Side-chain swaps in a minibinder against the stage 0 sporulation protein A homolog

The target was the stage 0 sporulation protein A homolog from Bacillota, possibly a single domain of it.

Target sequence: MSKSILIVDDQKGVRRLLEELFRKEGFSVIAAVDGLEAIKKNIESNPDLILMDMKMPNMNGLEASEQILTNDKEKLIVMMTAYGEMEIVKEALEIGVKKCITKPFDIMELKDMVENLLVS

Starting binder: GKKKIKKVSDELEKLFEELFDKYGDPYSEAYTDLRLIKQYIKEKLKSGKVTKEEIKSLIEIFKDFVEDFGEDREILFEKLEKVKKELEQ

In silico complex, binder last:
Amino acid sequence: MSKSILIVDDQKGVRRLLEELFRKEGFSVIAAVDGLEAIKKNIESNPDLILMDMKMPNMNGLEASEQILTNDKEKLIVMMTAYGEMEIVKEALEIGVKKCITKPFDIMELKDMVENLLVS
Amino acid sequence: GKKKIKKVSDELEKLFEELFDKYGDPYSEAYTDLRLIKQYIKEKLKSGKVTKEEIKSLIEIFKDFVEDFGEDREILFEKLEKVKKELEQ
């Protein structure tokens, strides 16, 4: 049974890379370019996991995650953050983000993390 | 066949290393994104079993990353199209 992932990143190359990575592993993949679109697509598609970039224009990943988690406390959100953002990591975990991963990250580690979170 | 795939893969990797050397400033916001594509390219090419379609996909991902590179974007795009044409021969 195919699980679905919403990938949220304002960088087109990152979105395409991650889409291809997870589609090759058999996931259904949805993409959004910022936090506002992520909220909309979360409602529309109810993905099993959201891979959320922190730094984006319009609405950042923390703001979007907070709104999503307010309406769905159990949504699986993995946030991608920059090095040295320990205060943001702490805040994200406090509002209910499941995991944070710091850029630059190992692509295979990200893949394994997502797969493990989606296997009950 | 396999010699063509290997040659094109080497050319693509070389082109990416040139991009990374020029724009991979660790103090820039683009640095983490460039490291992601570098790692992805290396992983795909390391297997030695990369398909023609996978190489085409890597080229398109590379083009998406270079869209924001100012005066060098056109030159990089032309080089990537040349690599793509070599693959299709």

All structures and binding effects here are model predictions, not experimental findings.

Mutant 1. Applied to the starting binder, Y40W and E43D were predicted to be detrimental to binding. In the binder's helix 2, Y40 had rested against target L17 and E43 had grazed target M108. The mutant could not be placed reliably, so its contacts were unknown. The larger indole may have fitted poorly, but the two swaps were not separated. The starting binder remained the parent sequence.

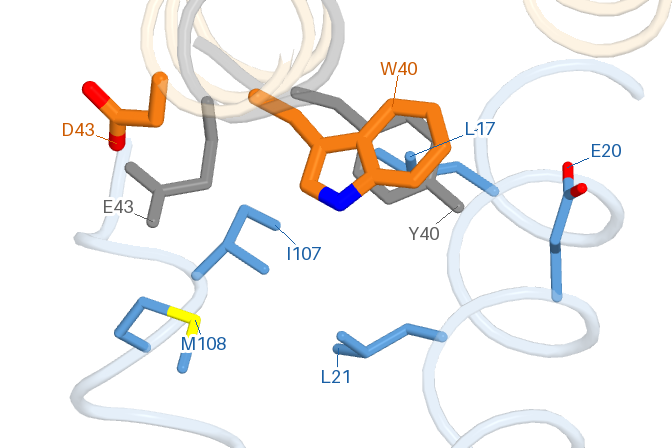
Y40W and E43D near target L17, E20, L21, I107 and M108, with old side chains gray, new ones orange and target residues blue. These views use one predicted model apiece and draw its polar contacts as dashes; the discussion ignores those that don't recur across predictions.

Mutant 2. The predicted outcome of V8G and E43H was a gain in binding. Position 8, in helix 1, had no lasting target contact either way. H43 settled against target M108, perhaps because a ring suits methionine better than a carboxylate does. Binder Q39 also gained a hydrogen bond to the target F105 backbone, while binder E60 loosened from target R16. Both swaps entered the parent sequence.

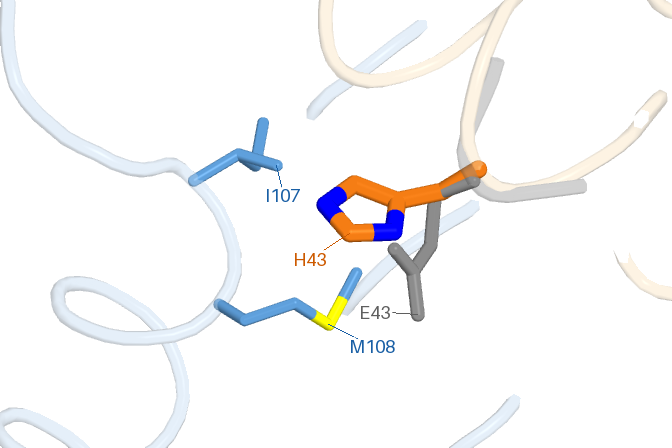
E43H beside target I107 and M108.

Mutant 3. According to the model, E29Q and E60K likely enhanced binding. E29, in helix 2, had touched target K55 but lain near the acidic D10 and D53; neutral Q29 only skimmed these and K103. In helix 3, K60 lay against target R16 despite their like charges, and binder Y27 picked up target Y83. Added packing or reduced acid repulsion could have contributed. Both swaps were kept.

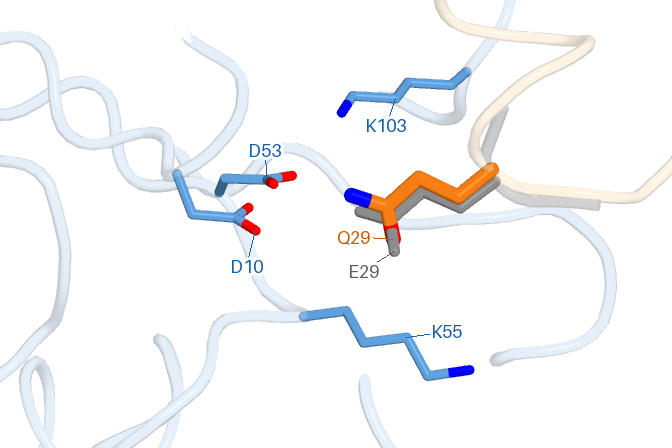
E29Q among target D10, D53, K55 and K103.

Mutant 4. The K2Q, T32I variant's modelled affinity was much lower than that of the parent sequence. Position 2, in helix 1, stayed off the target. In helix 2, T32 had touched target P104, and the greasier I32 reached K103 as well. These contacts did not explain the loss, and neither swap was kept.

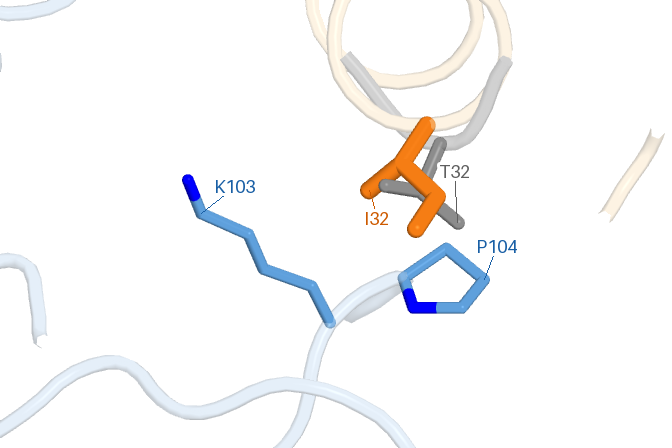
T32I beside target K103 and P104.

Mutant 5. Carrying Q29E and D64G, the binder was predicted to underperform the parent sequence by a wide margin. No dependable complex emerged to compare with Q29's faint contacts. D64, in helix 3, had lain against target K12 and R16 and formed a salt bridge with R16. Glycine cannot do this and tends to weaken helices, a plausible but unisolated cause. The parent sequence stood.

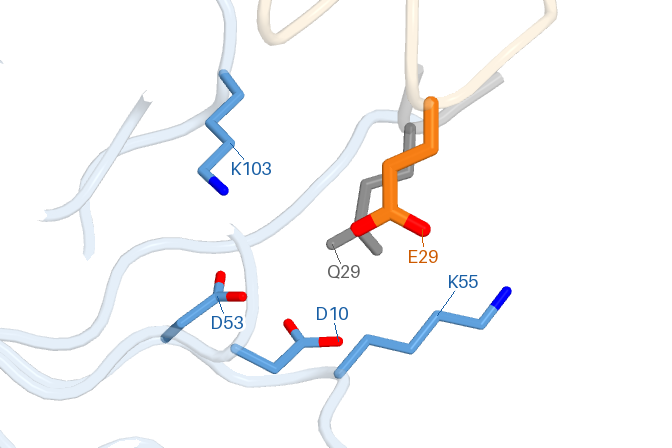
Q29E near target D10, D53, K55 and K103.

Mutant 6. Under K2Q and Q29E, computed affinity went down sharply. Q2 again made no lasting contact. E29 traded glutamine's light touches for packing and a salt bridge with target K55, while binder Y27 lost target Y83. The new ion pair was thus no guarantee of a gain. K2Q had now appeared in two large losses, though never alone. Both swaps were dropped.

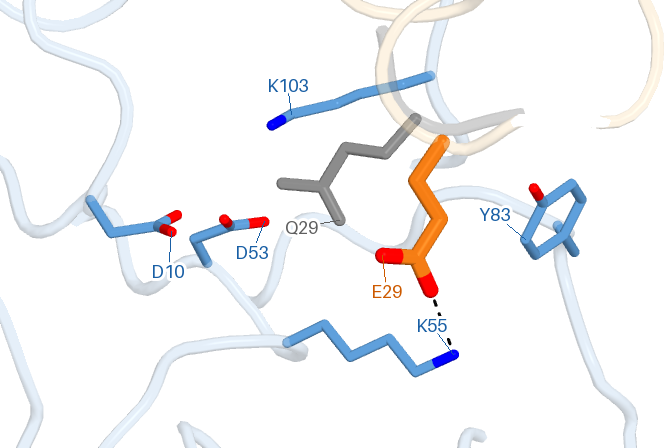
Q29E with target D10, D53, K55, Y83 and K103.

Mutant 7. Applied to the parent sequence, Q29E and F69N were predicted to benefit binding. This time E29 lay near the like-charged target D53, without a bridge to K55. F69, in helix 3, had made no lasting contact, and N69 just brushed target Q11. Binder D64 lost its packing against target R16. The contacts did not account for the gain, but they showed that glutamate at 29 could be tolerated. Both swaps were carried forward.

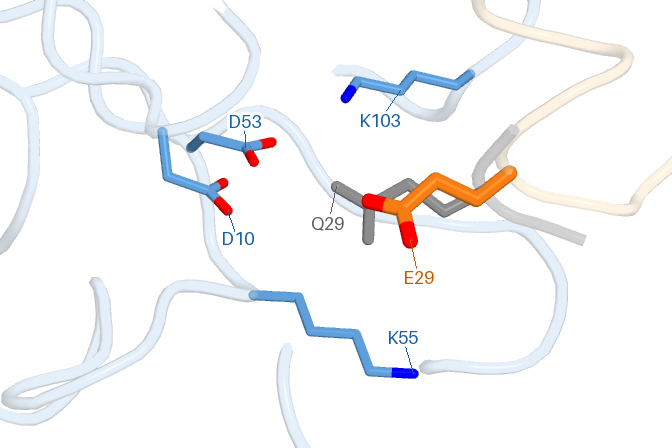
Q29E alongside target D10, D53, K55 and K103.

Mutant 8. The computed outcome of L36Y and S57R was a large loss of binding. L36, in helix 2, had nestled against target F105 and I107; Y36 contacted P104 and F105 instead. In helix 3, R57 replaced serine's hydrogen bond to target E20 with packing and a salt bridge, but approached the positive K24. Binder Q39 and Y40 lost hydrogen bonds to target F105 and E20, respectively, suggesting that the added bulk disturbed the fit. Neither swap was kept.

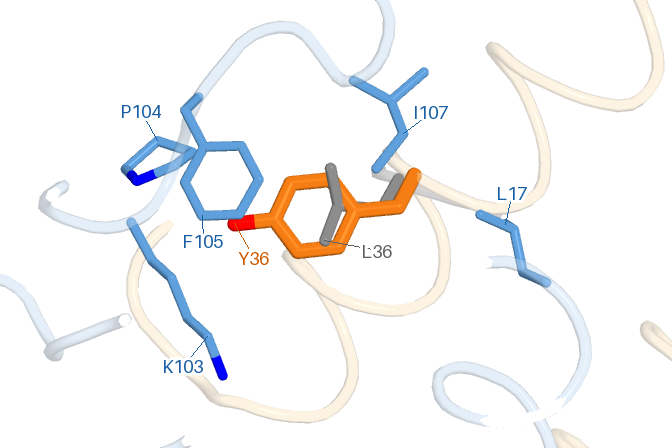
L36Y among target L17, K103, P104, F105 and I107.

Mutant 9. By the model's account, D33N and Y40W likely diminished binding greatly. In helix 2, N33 still touched target V14 but, being neutral, lost the salt bridge to K103. W40 retained target L17 and L21 while giving up I107 and tyrosine's hydrogen bond to E20. Either polar loss could have mattered, and tryptophan at 40 had now featured in two setbacks. The parent sequence was unchanged.

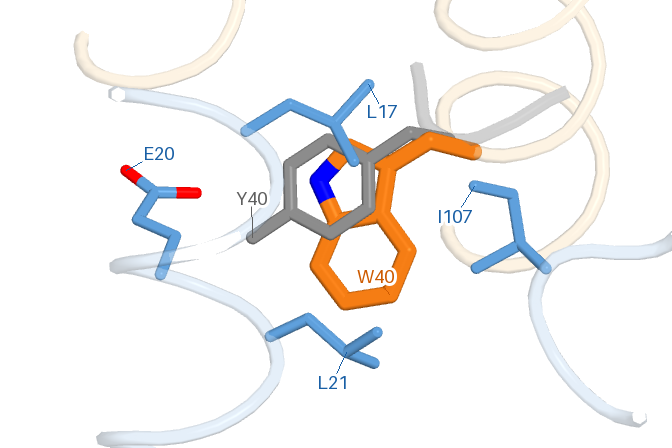
Y40W beside target L17, E20, L21 and I107.

Mutant 10. With S57N and K60T, modelled affinity seemed far below that of the parent sequence. S57 had hydrogen-bonded to target E20, and K60 had lain along target R16. The mutant's placement was too uncertain to read. Asparagine may have been a poor substitute for the small hydroxyl, and short, branched threonine may have suited neither R16 nor the helix. Both swaps were set aside.

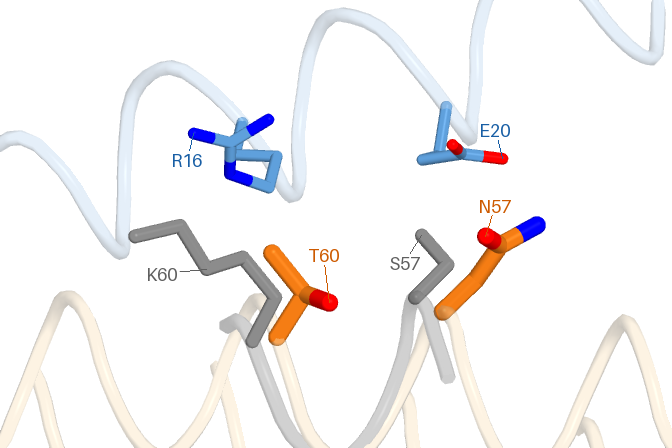
S57N and K60T near target R16 and E20.

Mutant 11. The binder carrying L36Y and S57Y fell far short of the parent sequence in predicted binding. No trustworthy arrangement was found to replace L36's contacts with target F105 and I107 or S57's bond to target E20. As in mutant 8, both positions had grown, so crowding was plausible but could not be assigned to either. Neither swap was retained.

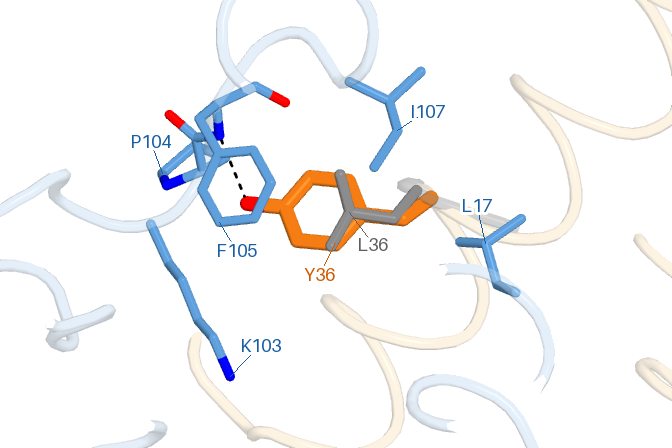
L36Y near target L17, K103, P104, F105 and I107.

Mutant 12. Under Y27F and F65S, predicted affinity dropped steeply. The loop residue F27 kept tyrosine's contact with target Y83, and S65, in helix 3, grazed target G13 as F65 had. Elsewhere, binder I37 gained target G13, but binder T32, E67 and D68 lost their contact with target P104, salt bridge to K12 and packing on Q11, respectively. Removing the F65 ring may have altered how the helices sat. The parent sequence stayed.

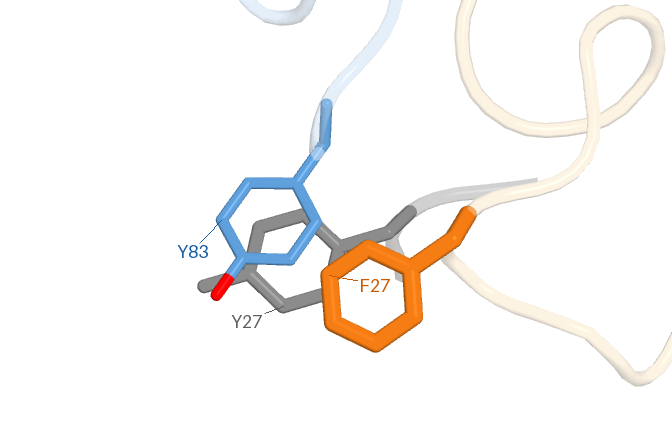
Y27F beside target Y83.

Mutant 13. K60I and E67S, applied together, were predicted to be highly detrimental to binding. Both lay in helix 3, where K60 had leaned on target R16 and E67 had formed a salt bridge with target K12. The model could not settle on a complex. Serine removed a complementary charge, and isoleucine, like threonine earlier, put a branched side chain at 60; either might have hurt. Both were discarded.

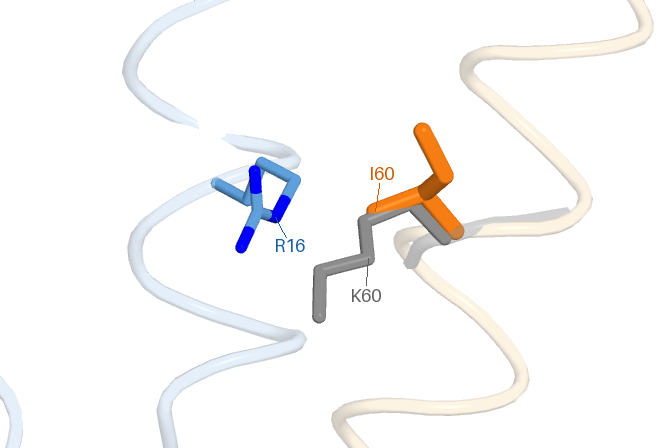
K60I near target R16.

Mutant 14. The modelled outcome of E29L and Q39R was a large loss of binding. L29 removed the like charge near target D53 but only brushed K55. In helix 2, Q39 had hydrogen-bonded to the backbone of target F105 and I107 and rested on I107. R39 bonded to the P104 and F105 backbone instead and rested on P104. The longer arginine may have been out of register with this loop. Neither swap was adopted.

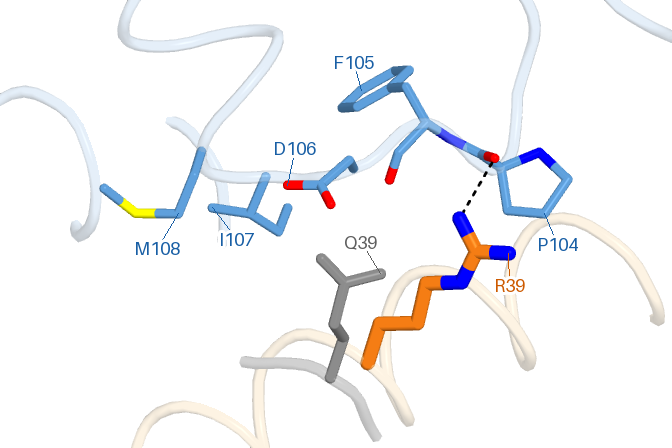
Q39R along target P104, F105, D106, I107 and M108.

Mutant 15. From what the model indicated, I37V and D68S likely diminished binding. In helix 2, the shorter V37 scarcely reached target L17, which I37 had covered. In helix 3, D68 had touched target Q11 and K12 and hydrogen-bonded to the K12 and G13 backbone. S68 kept only the Q11 contact and the K12 bond. Both swaps thinned the interface, which probably explained the loss, and both were dropped.

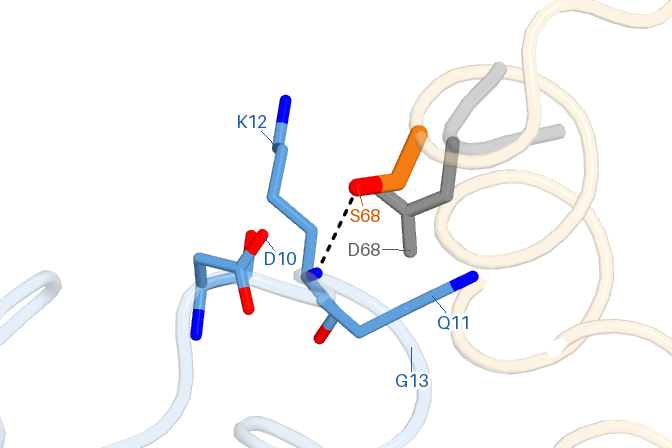
D68S beside target D10, Q11, K12 and G13.

Mutant 16. The L15V, Y27K variant's computed affinity appeared much lower than that of the parent sequence. Position 15, in helix 1, made no lasting target contact either way. K27 lost tyrosine's contact with target Y83, which phenylalanine had preserved. The missing ring may have mattered, although valine could also have unsettled the binder's fold. Neither swap was kept.

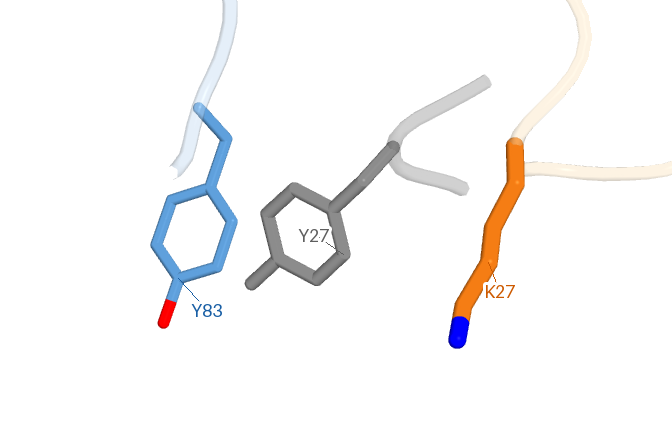
Y27K near target Y83.

The best design was mutant 7, which had a confidently modelled interface and was predicted to bind far better than the starting binder. It carried V8G, E43H, E60K and F69N, with position 29 back at glutamate.

Final binder: GKKKIKKGSDELEKLFEELFDKYGDPYSEAYTDLRLIKQYIKHKLKSGKVTKEEIKSLIKIFKDFVEDNGEDREILFEKLEKVKKELEQ

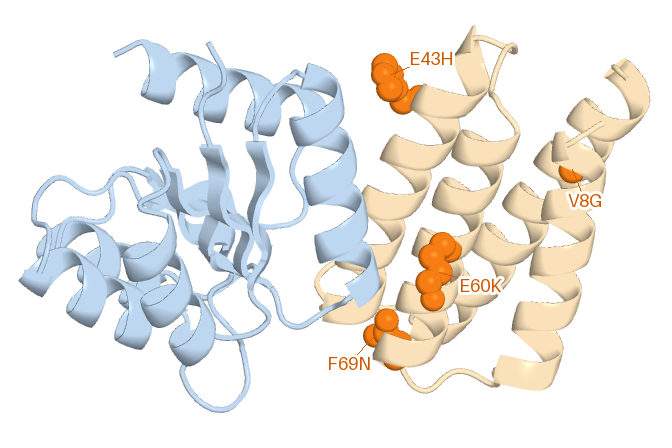
The whole final complex, with the target pale blue, the binder pale orange and the side chains that differ from the start as orange spheres.

Because swaps came in pairs, the preferences at single positions remained inferences. In helix 2, the predictions favored aliphatic L36 against target F105 and I107, and I37 against L17. They also favored a tyrosine at 40, covering target L17, L21 and I107 while bonding to E20. Glutamine at 39 suited the target's F105 and I107 backbone, and an acid at 33 paired with K103. Binder T32 and R35 flanked target P104, and the Y27 ring met Y83.

In helix 3, the predictions favored acids at 64, 67 and 68, facing target R16, K12 and the K12–G13 backbone, respectively. A small hydroxyl at 57 served target E20, while binder I61 covered R16 and L17. Lysine at 60 was accommodated beside target R16, and position 29 accepted glutamate or glutamine depending on the accompanying swaps.

The predictions argued against enlarging 36, 40 or 57, placing arginine at 39 or branched residues at 60, shortening I37, replacing F65 with serine, or removing the acids at 33, 64, 67 and 68. A new salt bridge was not favored where established packing or hydrogen bonds were lost with it.